# Side-chain changes at a nanobody interface with ribosomal protein bS16

A lysine projecting from a helix marked the binding site on the target, small ribosomal subunit protein bS16 from Gammaproteobacteria. It formed a salt bridge with the starting nanobody, beside a patch of aliphatic side chains. All structures here were computed, and every effect on binding was judged from a predicted interface rather than measured.

Target sequence: MLKIRLSRLGRKKRPFYRVIVTNNLNSRDGKFIEKIGFFDPLKSKKSGIQLNIKRLNHWINFGAKVSKRVSYIIKRNISKDINEK

Starting nanobody: QVQLVESGGGLVQAGGSLRLSCAASGFTQLVLREGWYRQAPGKEREFVAAIDTIDGSTYYADSVKGRFTISRDNAKNTVYLQMNSLKPEDTAVYYCAVEALSPSSRLTSKYYWGQGTQVTVSS

Numbering is sequential along each chain and follows no antibody scheme. The salt bridge joined target Lys75 to Asp52 of the binder's CDR2. In CDR1, Leu30 lay against target Ile60 and Val66, while Leu101 and Leu107 of CDR3 both met target Ile53 and Ile78. Each step changed the binder and was compared with its parent, the best design up to that point.

## Step 1: L101I+L107Q

L101I+L107Q was predicted to be strongly deleterious. Both leucines had rested on target Ile53 and Ile78, and the variant could not be placed reliably. A polar amide at 107 may have suited this hydrophobic patch poorly, although the altered branching at 101 could have contributed.

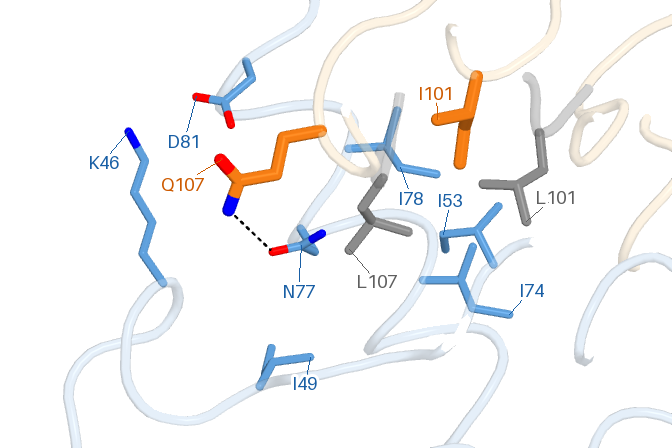
L107Q and L101I are shown near target Ile53, Asn77 and Ile78, with old side chains gray, new ones orange and target residues blue. In every panel, a dashed line is a polar contact in that particular model; only those that persist from model to model count as bonds in the text.

## Step 2: L101F+S105Y

L101F+S105Y was expected to reduce affinity sharply. Binder Leu101 had fitted among target Ile53, Leu56 and Ile78, whereas Ser105 only grazed Ile53. No dependable binding mode emerged, perhaps because the aromatic rings crowded CDR3.

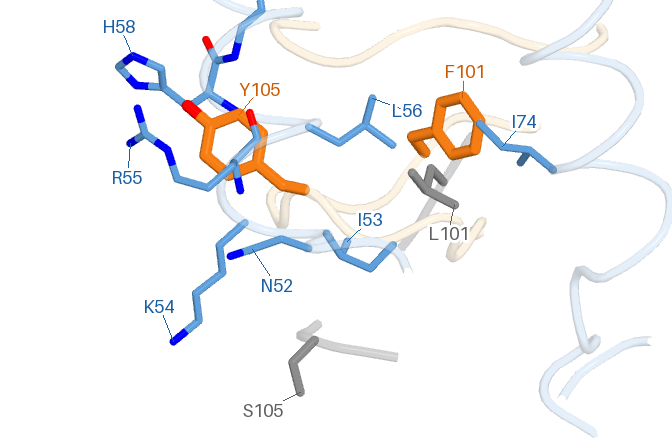
L101F and S105Y are laid onto the parent's pose, near target Ile53, Lys54 and Leu56.

## Step 3: L30Y+S105P+L107F

L30Y+S105P+L107F was predicted to be deleterious. Rings replaced the leucines facing target Ile60 and Val66 (from CDR1) and Ile53 and Ile78 (from CDR3), while proline restricted the CDR3 backbone. The complex was too uncertain to distinguish effects of bulk and stiffness.

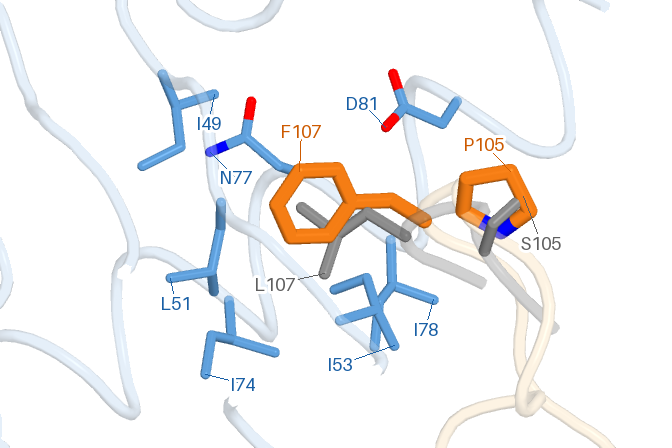
L107F and S105P appear with target Leu51, Ile53 and Ile78.

## Step 4: D55N+Y111Q

Lower affinity was expected from D55N+Y111Q. Binder Asp55 had contacted target Lys68, and binder Tyr111 had met target Glu84. The amides removed a complementary charge and a broad aromatic face, either of which might have mattered, but their own contacts could not be established.

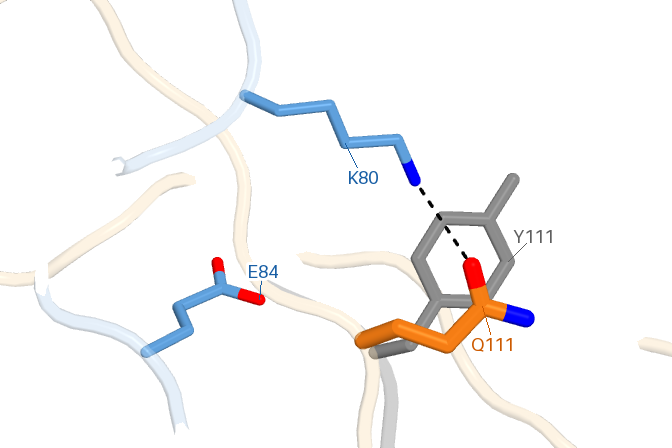
Y111Q is shown beside target Lys80 and Glu84.

## Step 5: L101I+S102H

L101I+S102H was predicted to be deleterious, so the starting design remained the parent. It reshaped the side chain facing target Ile53, Leu56 and Ile78 and enlarged a serine that had skimmed target Ile53 and Asn57. Histidine may have lacked room, though the variant's position was unresolved.

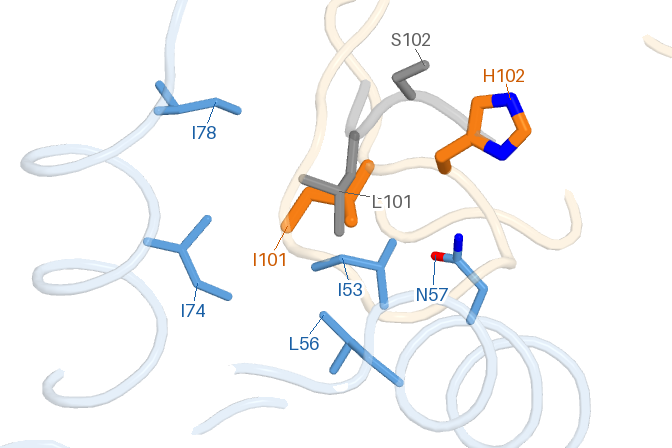
L101I and S102H are overlaid on the parent's pose, with target Ile53, Leu56 and Asn57.

## Step 6: D52Y+P103A

D52Y+P103A was predicted to be beneficial and was carried forward. Binder Tyr52 lay against target Lys75 in place of the salt bridge, plausibly using the lysine's long hydrocarbon stem. Binder Ala103 met target Lys54, whereas proline had only brushed Asn57. The nanobody shifted, moving its Leu30 from target Ile60 and Val66 to Leu56 and Asn57 and bringing its Leu32 onto target Ile78. Neither change could be credited alone.

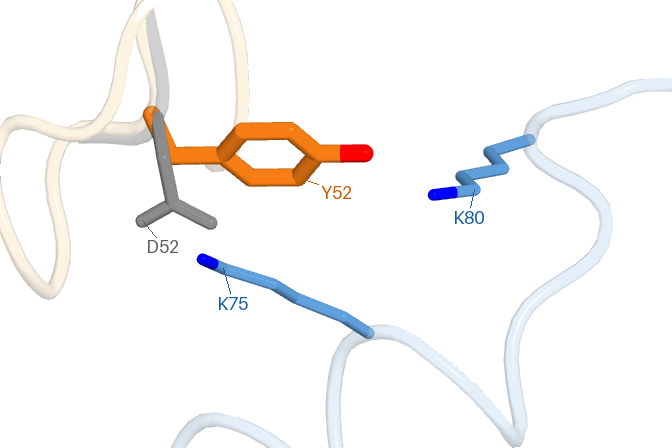
D52Y is shown near target Lys75 and Lys80, with the old binder laid onto the new pose.

## Step 7: I54V+L101I

I54V+L101I was expected to reduce affinity. The shorter Val54 kept target Ser71 but exchanged Ile74 for Val66, and binder Ile101 retained leucine's partners, target Ile53 and Ile78. Binder Ala103 lost target Lys54, suggesting an unfavorable adjustment of CDR3.

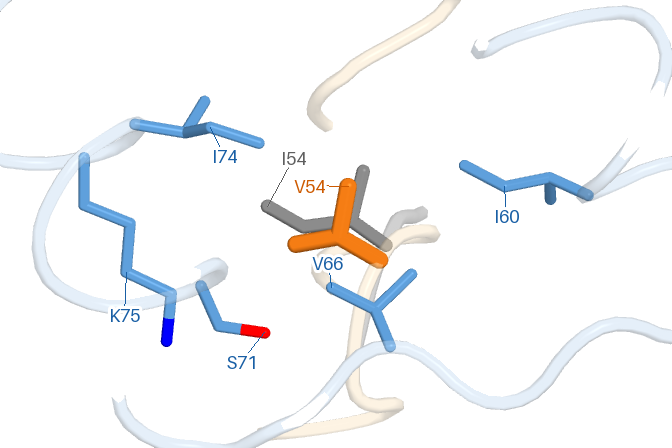
I54V appears among target Val66, Ser71 and Ile74.

## Step 8: I54Q+D55T

I54Q+D55T was predicted to be deleterious. In the parent, Asp55 had touched target Ser71 and formed a salt bridge with Lys75; neutral threonine made no lasting contact. Binder Gln54 lost target Ile74. The pose shifted and CDR1 gained contacts with target Asn57 and Asn61, which apparently did not repay the lost charge pairing and hydrophobic packing.

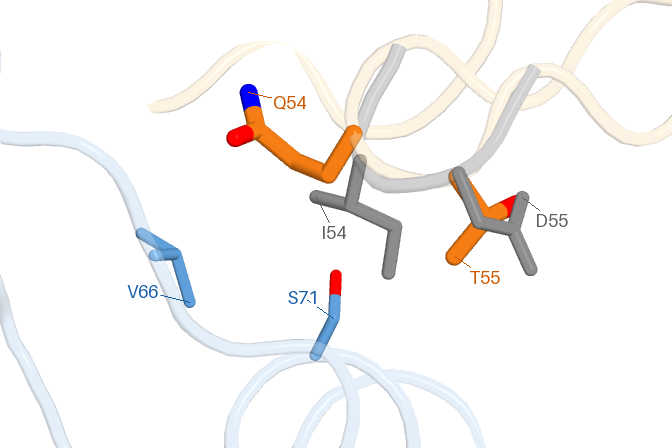
I54Q and D55T are shown near target Val66 and Ser71, with the old binder superimposed on the new pose.

## Step 9: I54V+L101I+S105N

A reduction in affinity was expected for I54V+L101I+S105N. Binder Val54 only brushed target Ser71 and Ile74, where isoleucine had packed, while Ile101 preserved the contacts at its position. Binder Asn105 stayed against target Gln50 but lacked serine's backbone hydrogen bond to Leu51. Binder Ala103 again left target Lys54.

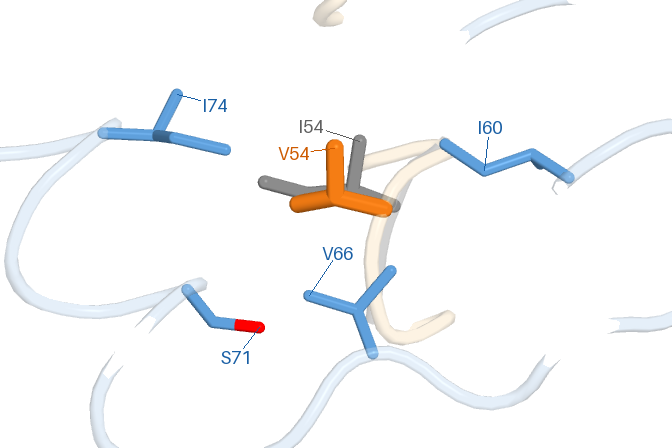
I54V is drawn with target Ile60, Val66, Ser71 and Ile74.

## Step 10: I54V+L101I+A103P

I54V+L101I+A103P was expected to enhance affinity, and the variant became the parent. It differed from step 7 only by the restored Pro103, which isolated proline's benefit in this background. Proline itself scarcely reached target Ile53 and Lys54, so it probably acted through loop shape. In the shifted pose, binder Gln29 gained a backbone hydrogen bond to target Asn57, binder Arg33 met target Ile82, and binder Leu32 moved from target Ile78 to Ser79.

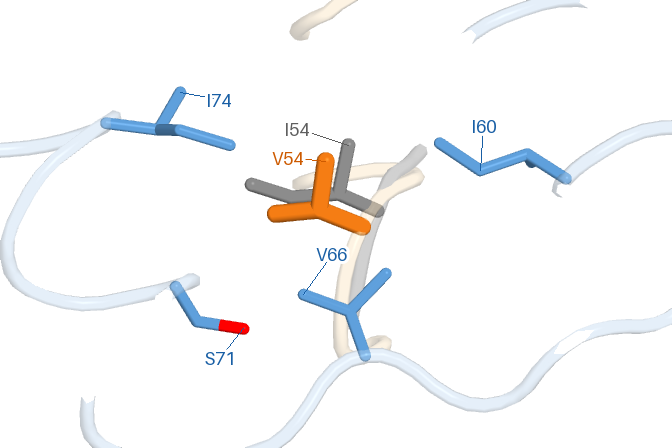
I54V is shown facing target Val66, Ser71 and Ile74.

## Step 11: Y59L+S105N

Y59L+S105N was predicted to be deleterious. Binder Tyr59 had packed against target Ile82, which the shorter leucine did not hold, and position 105 had no stable partner before or after. The nanobody shifted and lost CDR1 contacts with target Asn57, Ile74 and Ser79, a possible source of the penalty.

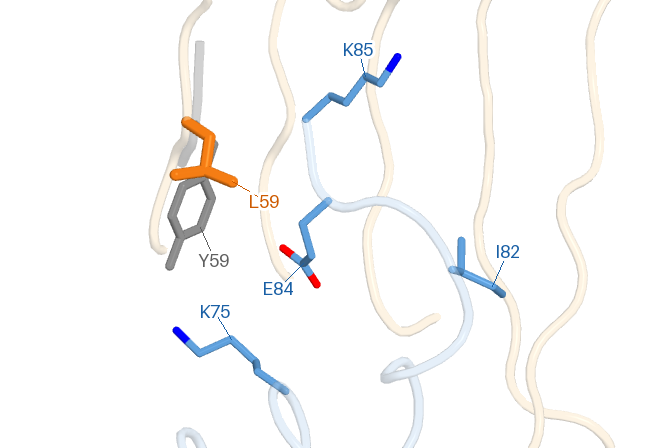
Y59L appears near target Lys75, Ile82 and Glu84.

## Step 12: L30I+I101V+S109R

A large loss of affinity was expected from L30I+I101V+S109R. Binder Leu30 and Ile101 had shared target Ile53, and binder Ser109 had made a backbone hydrogen bond to target Lys80. Arginine near that lysine may have been repelled, but without a trustworthy complex the cause stayed open.

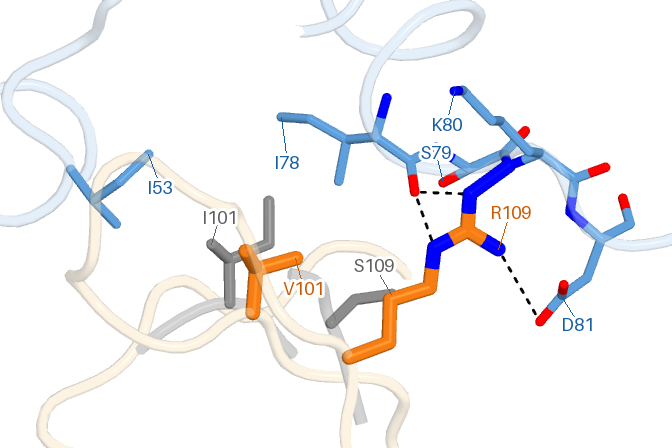
S109R and I101V are shown with target Ile53, Ile78 and Lys80.

## Step 13: Y59L+S102G

Y59L+S102G was expected to reduce affinity. Binder Gly102 grazed target Ile53 much as serine had. The visible losses lay around CDR2, where position 59 released target Ile82 and Tyr52 no longer leaned on target Ser79.

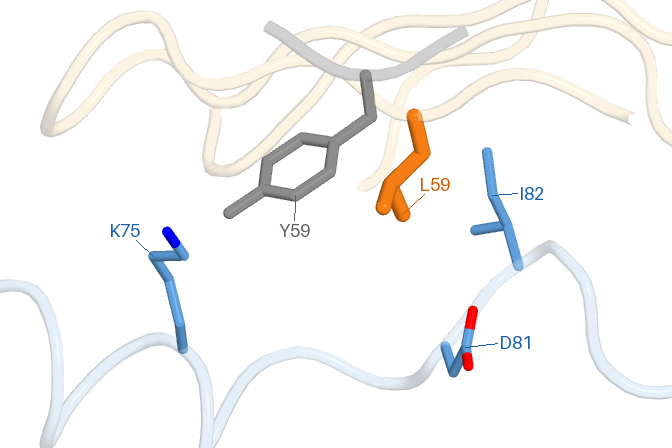
Y59L is drawn beside target Lys75, Asp81 and Ile82.

## Step 14: S102T+L107I

S102T+L107I was predicted to be strongly deleterious. Binder Leu107 had nestled among target Ile49, Ile53 and Ile78, with a backbone hydrogen bond to Lys46. Isoleucine met only target Leu51 and Ile78, and binder Thr102 lost the light touch on Ile53. Both new residues branch next to the backbone, which may have distorted the loop despite their similar chemistry.

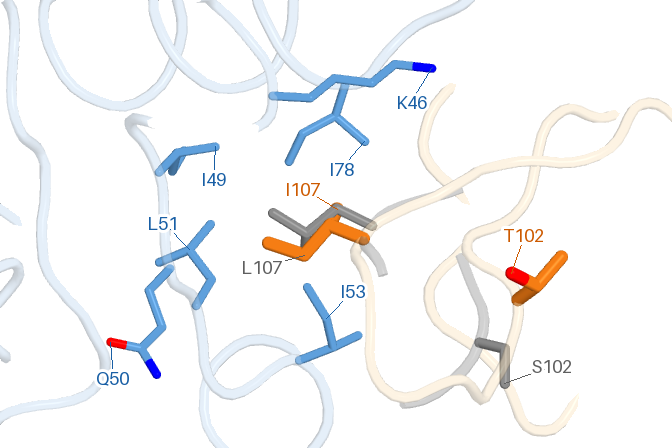
L107I and S102T appear among target Ile49, Leu51, Ile53 and Ile78.

## Step 15: L107F+Y111D

L107F+Y111D was expected to reduce affinity markedly. Phenylalanine may have been too bulky for the isoleucine cluster that held binder Leu107. Aspartate could in principle have paired with target Lys80, but it removed the ring that had lain against that lysine. No reliable arrangement was obtained.

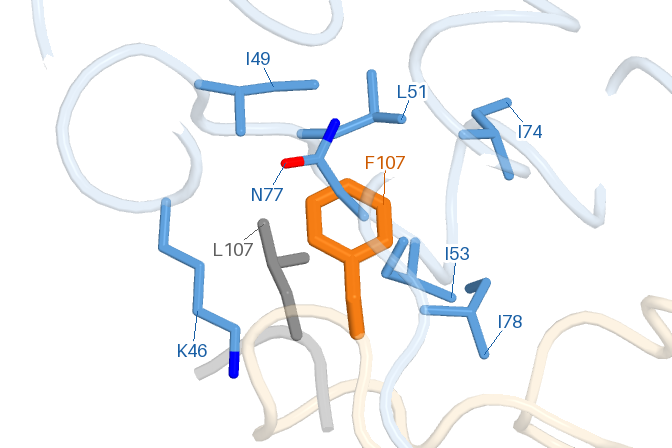
L107F is shown with target Ile49, Ile53 and Ile78.

## Step 16: S57T+Y111F

S57T+Y111F was predicted to be deleterious. Binder Thr57 kept the hydrogen bond to target Lys75, and binder Phe111 kept target Lys80 while adding Lys85. The contacts did not explain the result.

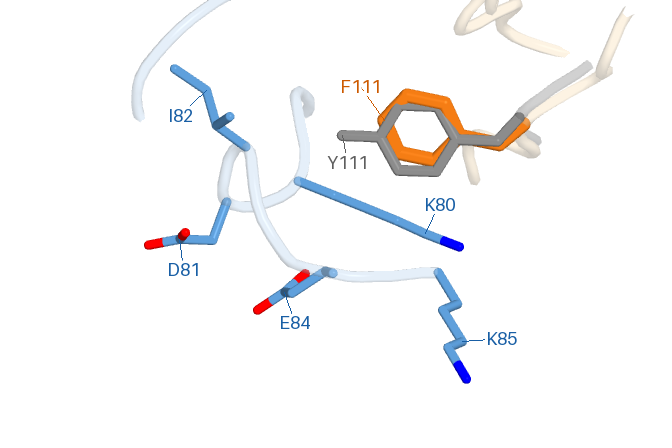
Y111F appears beside target Lys80, Glu84 and Lys85.

## Step 17: L32I+D55G+S102A

L32I+D55G+S102A was predicted to be strongly deleterious. Glycine abolished the salt bridge to target Lys75, binder Ile32 moved from target Ile74 and Ser79 to Ile78, and binder Ala102 remained marginal. As the pose shifted, binder Arg33 and Tyr37 lost hydrogen bonds to the backbone of target Lys80 and Ile82, suggesting a cost that spread beyond the changed residues.

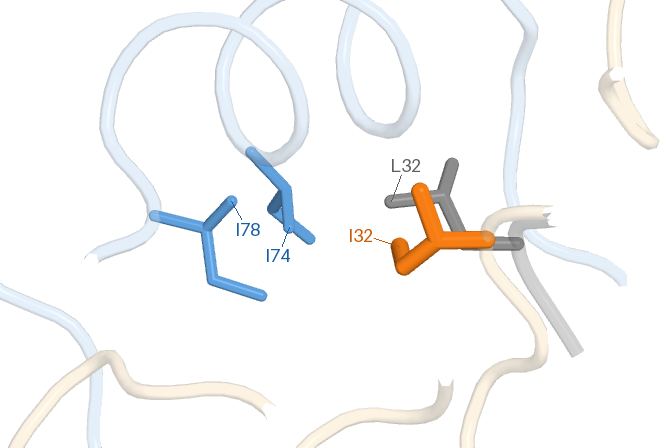
L32I is shown near target Ile74 and Ile78, with the old binder laid onto the new pose.

## Step 18: S102G+R106S

S102G+R106S was expected to enhance affinity and was kept. Binder Gly102 still skimmed target Ile53, while Ser106 gave up arginine's faint contact with target Lys46. Elsewhere, binder Val54, Asp55 and Glu99 gained packing against target Ile74, Lys75 and Lys80, respectively, although binder Leu32 and Tyr52 lost contacts. Less charge repulsion or a freer loop may have helped, but Gly102 had also been part of the unfavorable step 13.

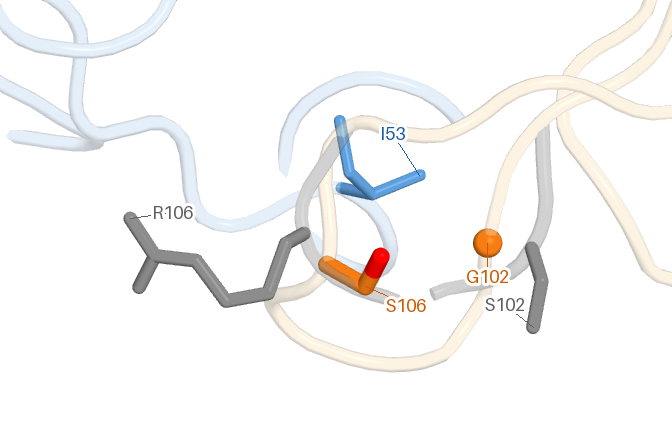
S102G and R106S are drawn with target Ile53.

## Step 19: Y59L+I101V

Y59L+I101V was predicted to be beneficial and was retained. Binder Val101 still met target Ile53, while Leu59 only brushed target Ile82. Binder Leu32 gained target Ile78 and Ser79, and binder Val54 gained target Lys75, perhaps because smaller side chains let neighboring residues settle closer. Both changes had appeared in unfavorable combinations, so their value probably depended on context.

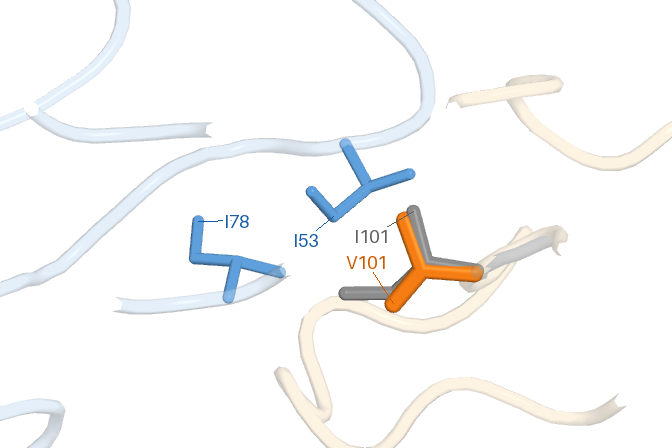
I101V is shown with target Ile53 and Ile78.

## The resulting design

Step 19 gave the best design, which carried D52Y+I54V+Y59L+L101V+S102G+R106S relative to the start. Its interface was modelled with confidence, and the changes together were predicted to be strongly beneficial.

Final nanobody: QVQLVESGGGLVQAGGSLRLSCAASGFTQLVLREGWYRQAPGKEREFVAAIYTVDGSTLYADSVKGRFTISRDNAKNTVYLQMNSLKPEDTAVYYCAVEAVGPSSSLTSKYYWGQGTQVTVSS

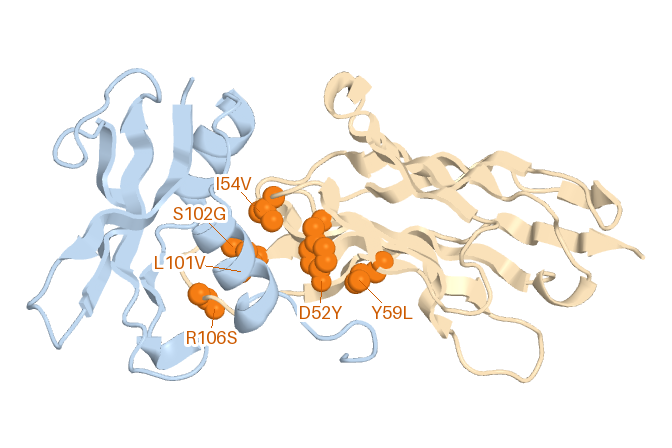
The whole final complex shows the target in pale blue and the binder in pale orange, with side chains that differ from the start as orange spheres.

## What the predictions favored

The predictions favored aliphatic side chains over the target's hydrophobic patch. Binder Leu107 covered target Ile49, Ile53 and Ile78, supported by Val101 on target Ile53, Leu30 on target Leu56 and Leu32 on target Ile78. Target Lys75 was best served by mixed chemistry from CDR2: packing from Tyr52 and Val54, a negative charge from Asp55 and a hydrogen bond from Ser57.

The target loop from Ser79 to Ile82 took hydrogen bonds from binder Arg33, Tyr37 and Glu99 and aromatic packing from binder Phe47 and Tyr111. Hydrogen bonds also tied the CDR1 backbone to target Asn57 and binder Ser105 to target Leu51. Within CDR3, the preferred combination was Pro103 with small residues at 102, 105 and 106.

The predictions argued against aromatic rings at binder positions 30 and 101, removal of the charge at 55, and replacement of Ser105, Leu107 or Tyr111, even by close relatives. These changes always came with others, so each caution rests on a pattern rather than an isolated effect.